# A minibinder against the helical surface of an RNase H domain

A tyrosine stands on one of the target's helices, offering a partner both a broad aromatic ring and a hydroxyl that can form hydrogen bonds. The target is an RNase H type-1 domain-containing protein from the bacterial candidate phyla, and the sequence shown may be just one domain of it.

Target sequence: MGREGEPVHKLFVHTCGISRGNPGAAAVGLLLLDEQGHVVEEVGELIGRATPEVAEYKALIAGARKAADYSPDEAVFLTDSHVLVNQVNGVSQPREPHLQYLNQLALELLGQLPKWRLNYLESDANSAARRLAEQAFREKNRSERERARLARELSERLSLLSLDELRKVESFIRSLRAKSA

The binder is a 68-residue miniprotein in which an N-terminal loop leads into helix 1, followed by helix 2.

Starting sequence: LKPYENFGGDDDYGYIVLLEMHQEQAAWYKERLAAGSPNPEQGREIVANREAVYRRLAELYREYRAAQ

Structure prediction before any mutation:
Amino acid sequence: MGREGEPVHKLFVHTCGISRGNPGAAAVGLLLLDEQGHVVEEVGELIGRATPEVAEYKALIAGARKAADYSPDEAVFLTDSHVLVNQVNGVSQPREPHLQYLNQLALELLGQLPKWRLNYLESDANSAARRLAEQAFREKNRSERERARLARELSERLSLLSLDELRKVESFIRSLRAKSA
Amino acid sequence: LKPYENFGGDDDYGYIVLLEMHQEQAAWYKERLAAGSPNPEQGREIVANREAVYRRLAELYREYRAAQ
């Protein structure tokens, strides 16, 4: 076990990509299960702007990368996108060049697994992966509210500082920004 | 066939997806190399190829933007 996980012979990977537009703000959700149905890993992650089709591809790509981390003998990928299943399994082809490249990338990553399948799963049965994607939006909103609150509070406190104190704060901020660069 | 040369029209989004795809794939292979890839020479070639494609796509994207 190269990673800090336990060995997994067969891995079930639920993927869901959601988008708030075409394109719009987008997220992926991943739920990885072992053969007994125990949760191995959950991922909810913002992916920037995407169309629904790109979000589904990026979710599958993210799932394939995560599955590789567990070195399974077999991974079964599950999605509620008929279009994604048909295109990855070769039943149909994407028309747009960027979807063609995402299709090729997905197949490249899946092909590095010893054995893989991609199957359709009804939306109701894929709800856990969808909720993980939706949770990524909620977590960002909470984090943004906390940052805004703290920034406002700090601004008020700064207005009460002397010039000498402000110079010290400025010096500290410059130190933080320099290490971040 | 060079799909990048046929990537025209008014769709910034397609260029952005392709740029992200190649950048992400290069980063992923770099991480695997750092973790001790069994075939490091192949991995380095893949990274170099993805970075070269990224640079070419970035040039095409700048030309596309300039034409807007």

Every verdict on binding, like every structure, comes from computation rather than measurement. Each trial mutates the parent, the best design so far, and is compared with it.

## The binder's helices

Trial 1 tests W28I+Y29N+R50H. The predicted verdict is a loss. Two neighbouring aromatics on helix 1 become a branched aliphatic and a small amide, while a long, positive side chain on helix 2 becomes a mostly neutral ring. Neither the starting design nor the variant can be placed reliably on the target, so no contact explains the result.

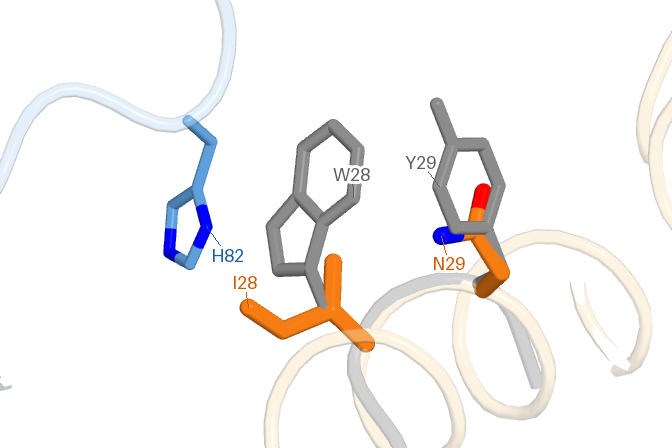
W28I and Y29N near target His82, with the old binder laid onto the new pose, old side chains in gray, new ones in orange and the target residue in blue. Each close-up shows one of several predicted models, with close polar atoms joined by dashes; the text counts only contacts that most of the models share.

In trial 2, the Y13F+L18K+Q25V variant is compared with the parent, and its predicted binding is judged worse. All three mutations lie on helix 1. Position 13 loses a hydroxyl, 18 trades a hydrophobic side chain for a charged one, and 25 trades an amide for a small hydrophobe. The pose remains uncertain, as does the cause.

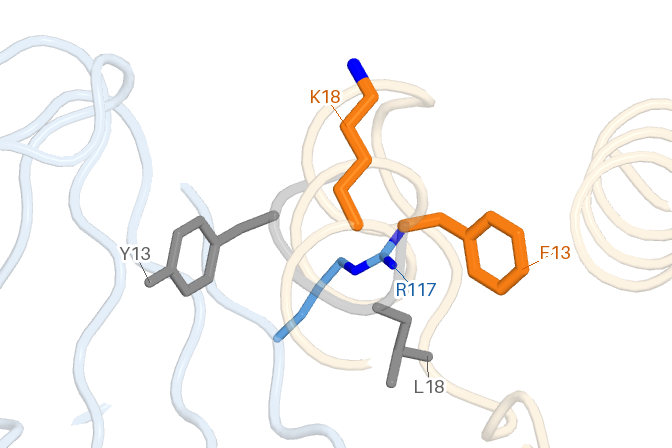
Y13F and L18K near target Arg117, with the old binder laid onto the new pose.

Trial 3 grafts L18Y+W28Q onto the parent, which loosens its modelled grip. Helix 1 gains a ring at position 18 and gives up a larger one at 28. Without a dependable pose, we cannot say what either ring touches.

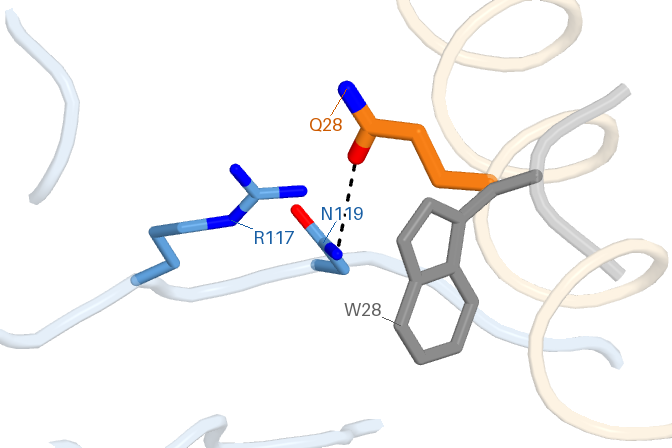
W28Q near target Arg117 and Asn119, with the old binder superimposed on the new pose.

As a result of Y4F+M21F, in trial 4, predicted affinity falls. The loop tyrosine loses its hydroxyl, and a flexible methionine on helix 1 becomes a rigid ring. Both swaps preserve nonpolar surface, but neither design settles into a position that would explain the difference.

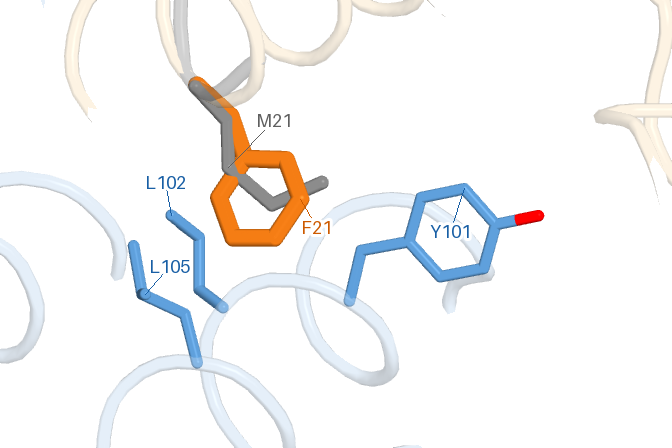
M21F with target Tyr101, Leu102 and Leu105.

With E20R+M21F+Y29F in place, in trial 5, the binder is expected to hold more loosely. Helix 1 has a charge reversed at position 20, a ring added at 21 and a hydroxyl removed at 29. M21F now features in two losses, but always with other mutations and without a trustworthy pose, so it cannot be singled out.

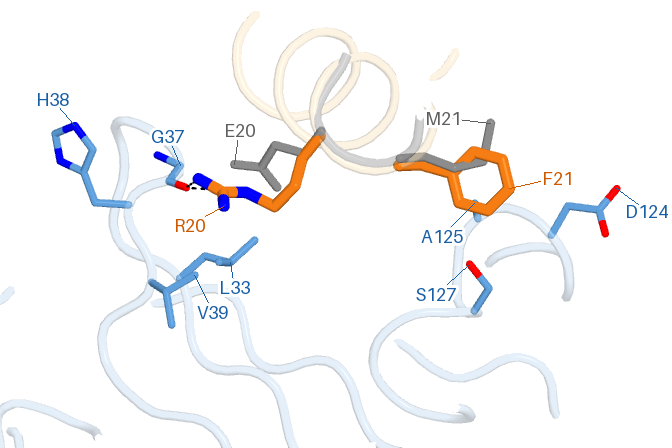
M21F and E20R near target Leu33, His38, Val39 and Asp124, with the old binder laid onto the new pose.

## The loop and its neighbours on helix 1

Trial 6 tests D11F+Y13T+R50H, and the computed verdict is a loss. An acid in the binder's loop becomes aromatic, the nearby tyrosine on helix 1 shrinks to threonine, and helix 2 again loses Arg50. The placement is too doubtful to supply a reason.

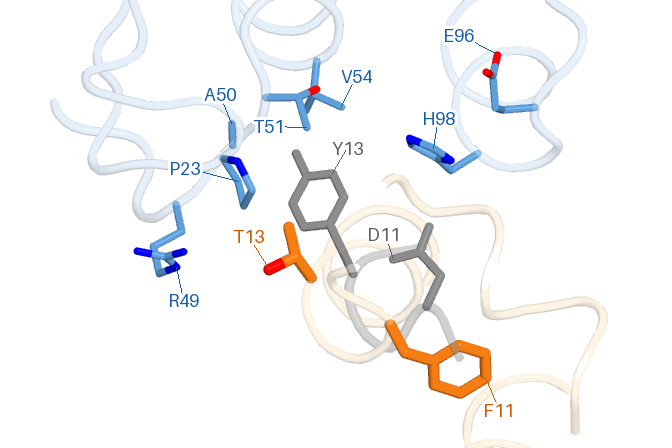
Y13T and D11F with target Pro23, Ala50, Thr51, Val54 and His98.

Trial 7 sets Y4L+L18E+W28Y against the parent, and its predicted binding is weaker. The loop loses a ring, while helix 1 gains a negative charge and has its tryptophan reduced to a smaller aromatic. There are again no reliable contacts to read, and the starting design remains the parent.

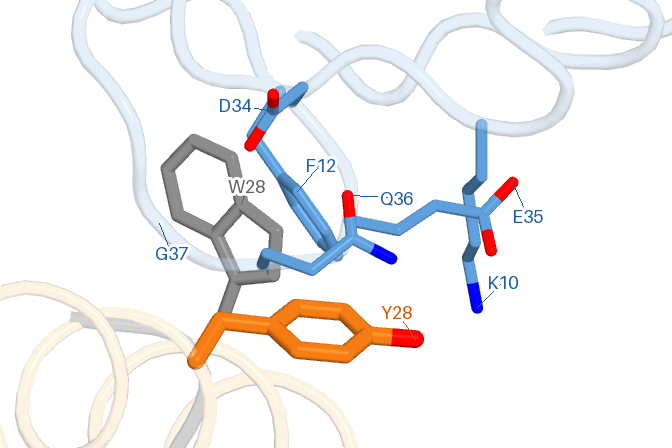
W28Y near target Lys10, Phe12, Asp34 and Glu35, with the old binder overlaid on the new pose.

Grafting D10L onto the parent, in trial 8, greatly improves its predicted grip. The binder now takes a well-defined position, with Leu10 of its loop resting against target Pro97, His98 and Tyr101. These are all ring-shaped side chains whose faces suit a nonpolar partner. Aspartate is costly to strip of water, whereas leucine gains from burial, which probably accounts for the difference. Because this mutation comes alone, it earns the credit, and D10L is carried forward.

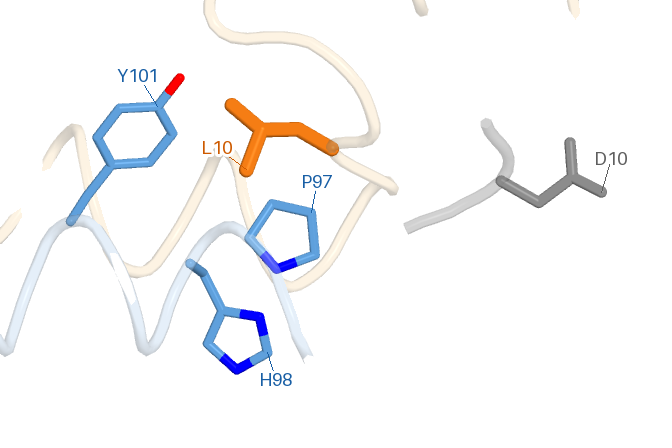
D10L with target Pro97, His98 and Tyr101, the old binder being laid onto the new pose.

As a result of F7D+L10K+L18V, in trial 9, predicted affinity drops sharply. In the parent's loop, Phe7 lies against target Tyr101, and Leu10 covers the patch from Pro97 to Tyr101. Neither charged replacement keeps a lasting contact. On helix 1, Val18 meets target Tyr101 as leucine does and also reaches His98, as binder Tyr4 now does. Those additions do not rescue the variant, and the likeliest cause is the loss of the loop's hydrophobic pair.

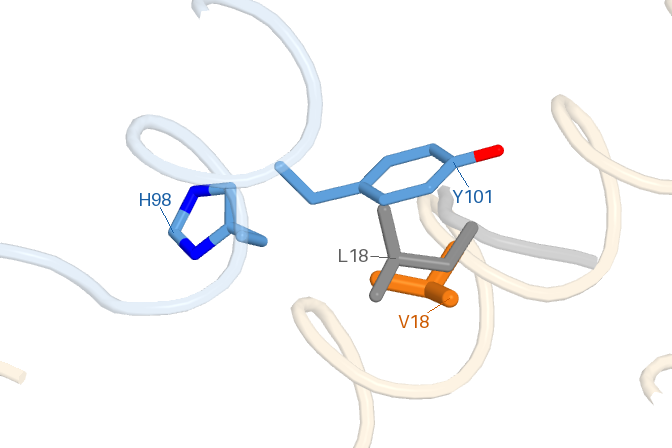
L18V with target His98 and Tyr101.

Once L10I+L18A+E31D is introduced, in trial 10, the binder is predicted to bind far more loosely. Ile10 keeps target Pro97 but loses His98 and Tyr101. Isoleucine branches closer to the backbone than leucine, so shape may matter here as well as hydrophobicity. Ala18 still meets Tyr101, though with less surface to offer, and position 31 on helix 1 has no stable contact in either form. Binder Tyr29 gains a hydrogen bond to target Glu108. Positions 10 and 18 are the natural suspects, but the trial cannot separate them.

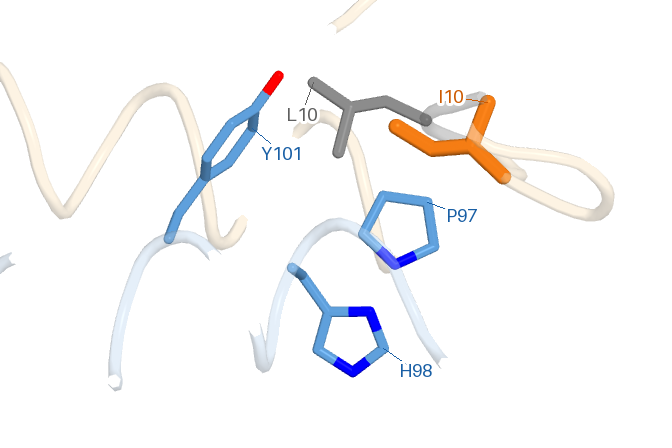
L10I with target Pro97, His98 and Tyr101.

## Helix against helix

Trial 11 tests Q25V+Y29F. The predicted verdict is a gain. On helix 1, Val25 gives up glutamine's hydrogen bond to target Arg65 but stays against Leu105 and Leu109. Phe29 replaces tyrosine's hydrogen bond to target Gln112 with packing against Leu109 and Gln112. Elsewhere, binder Tyr4 and Trp28 gain hydrogen bonds to target Glu108 and Asp69 respectively, while binder Met21 leaves Leu105.

Better nonpolar cover for the target's leucines is a plausible explanation, though neither mutation is isolated. Each also appears in a losing combination before D10L, which shows that a group's result need not apply to its members. Both join the parent.

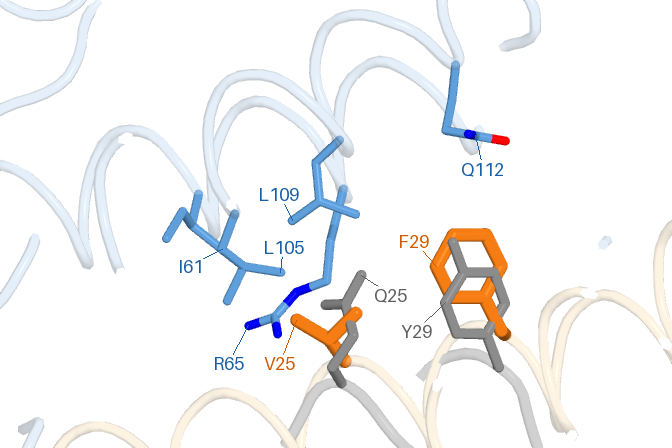
Q25V and Y29F with target Ile61, Arg65, Leu105, Leu109 and Gln112.

In trial 12, Y4F+G14Q+M21E is weighed against this parent, and its predicted binding is judged far worse. The variant has no dependable pose, so we can reason only from the old contacts. In the loop, Tyr4 lies against target Gln104 and Glu108 and forms hydrogen bonds to Glu108 and the Leu105 backbone, which a phenylalanine side chain could not make. On helix 1, Gly14 just grazes target His98, where glutamine might be crowded. Met21 nestles among target Lys58, Ile61 and Leu102, and glutamate would bring a charge into that largely nonpolar setting, even with a lysine close by. Any of these could contribute.

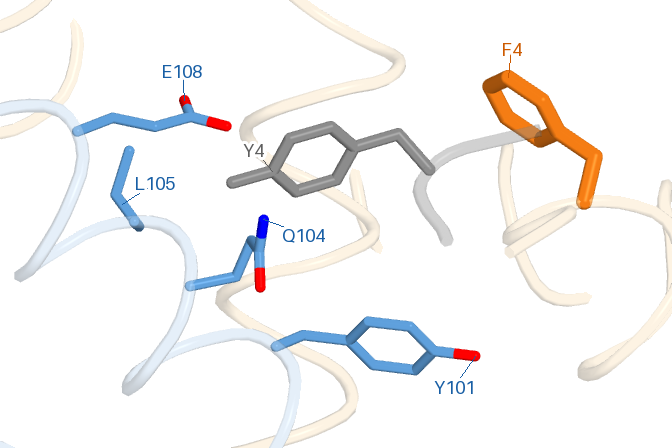
Y4F with target Tyr101, Gln104, Leu105 and Glu108, the variant being laid onto the parent's pose.

Trial 13 grafts I16E+V25Q+G43N onto the parent and improves its modelled grip. Val25 touches target Leu105 and Leu109. The restored glutamine keeps Leu105 and forms hydrogen bonds to its backbone and to Glu108, rather than to its earlier partner, Arg65. On helix 2, Asn43 makes a hydrogen bond to target Gln112 where glycine has no lasting contact. Position 16, on helix 1, stays out of the interface, so glutamate may simply suit the solvent better.

Binder Tyr13, Leu18 and Trp28 also gain packing against target Ala50, His98 and Gln112 respectively. Binder Tyr4 lets go of Glu108, and the Gly8 backbone loses its hydrogen bond to Tyr101. The new polar contacts may drive the gain, but the credit cannot be divided. All three mutations are kept.

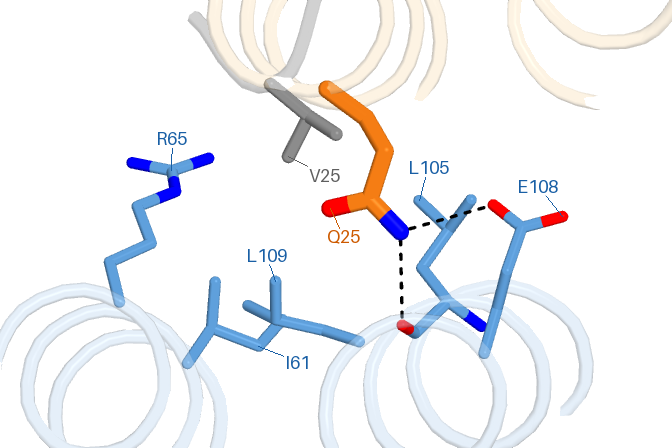
V25Q with target Ile61, Arg65, Leu105, Glu108 and Leu109.

## Around target Tyr101

As a result of H22L, in trial 14, predicted affinity is lost. His22, on helix 1, sits against target Tyr101 and Leu105, whereas leucine only brushes Leu105. Further along, binder Gln25 loses its hydrogen bond to Glu108, and Trp28 and Arg32 lose their packing and hydrogen bond, respectively, with Gln112. New contacts from binder Leu1 to target Leu105 and from Leu18 to Leu102 do not compensate. The flat histidine ring probably fits this spot better than a more hydrophobic, branched side chain, and it stays.

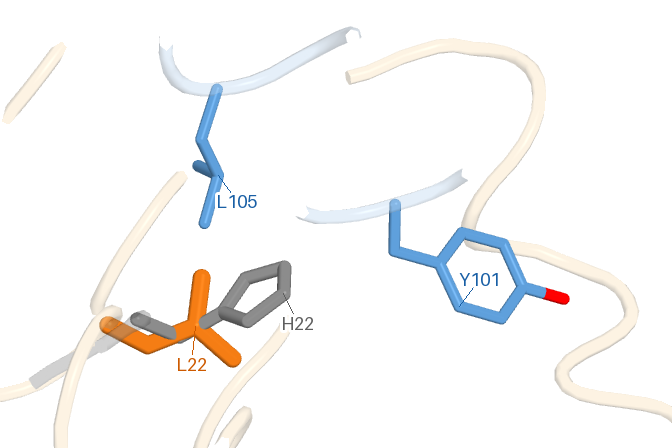
H22L with target Tyr101 and Leu105.

With N6D in place, in trial 15, the binder is predicted to bind about as before. In the loop, Asn6 skims target Pro97 and Tyr101, while Asp6 forms a hydrogen bond to Tyr101 through its own backbone. Binder Leu1 also settles against target Tyr101, Gln104 and Leu105. These extra contacts bring no clear advantage, and the mutation is not kept.

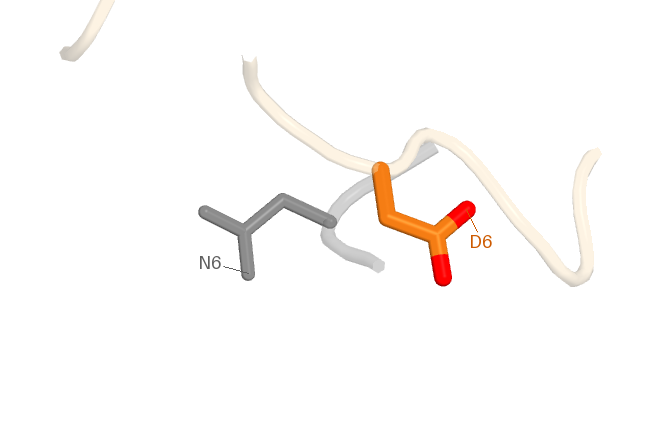
N6D, with the old binder laid onto the new pose and no target residue close enough to be drawn.

## The whole interface

The best design is the trial 13 variant, which differs from the start by D10L+I16E+Y29F+G43N, with position 25 back at glutamine. It is predicted to bind far better than the start, and its interface is modelled with confidence.

Final sequence: LKPYENFGGLDDYGYEVLLEMHQEQAAWFKERLAAGSPNPEQNREIVANREAVYRRLAELYREYRAAQ

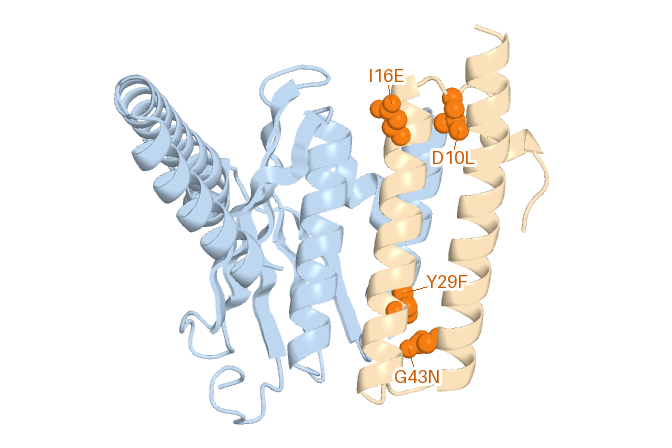
The final complex, with the target in pale blue, the binder in pale orange and the side chains that differ from the start as orange spheres.

The predictions favor a hydrophobic loop against target His98 and Tyr101. Leucine at binder position 10 has the strongest support, with Phe7 and, from helix 1, Leu18 sharing the patch. His22 is preferred to leucine beside target Tyr101 and Leu105.

Along helix 1, the model places Tyr13 against the target's loops, Val17 and Met21 against Leu102, and the aromatics Trp28 and Phe29 against Leu109 and Gln112. Polar partners line this strip. Binder Glu20 and Glu24 form salt bridges with target Lys58 and Arg65, Gln25 and Arg50 engage target Glu108, and Arg32 and Asn43 form hydrogen bonds to target Gln112. These roles rest on modelled contacts and grouped mutations, so they are less certain.

The predictions argue against charges at binder positions 7, 10 and 21, and against reshaping Leu10 while shrinking Leu18, although most of that evidence also comes from combinations. They favor nonpolar side chains shaped to fit the target's rings and leucines, bordered by complementary charges and hydrogen-bonding groups.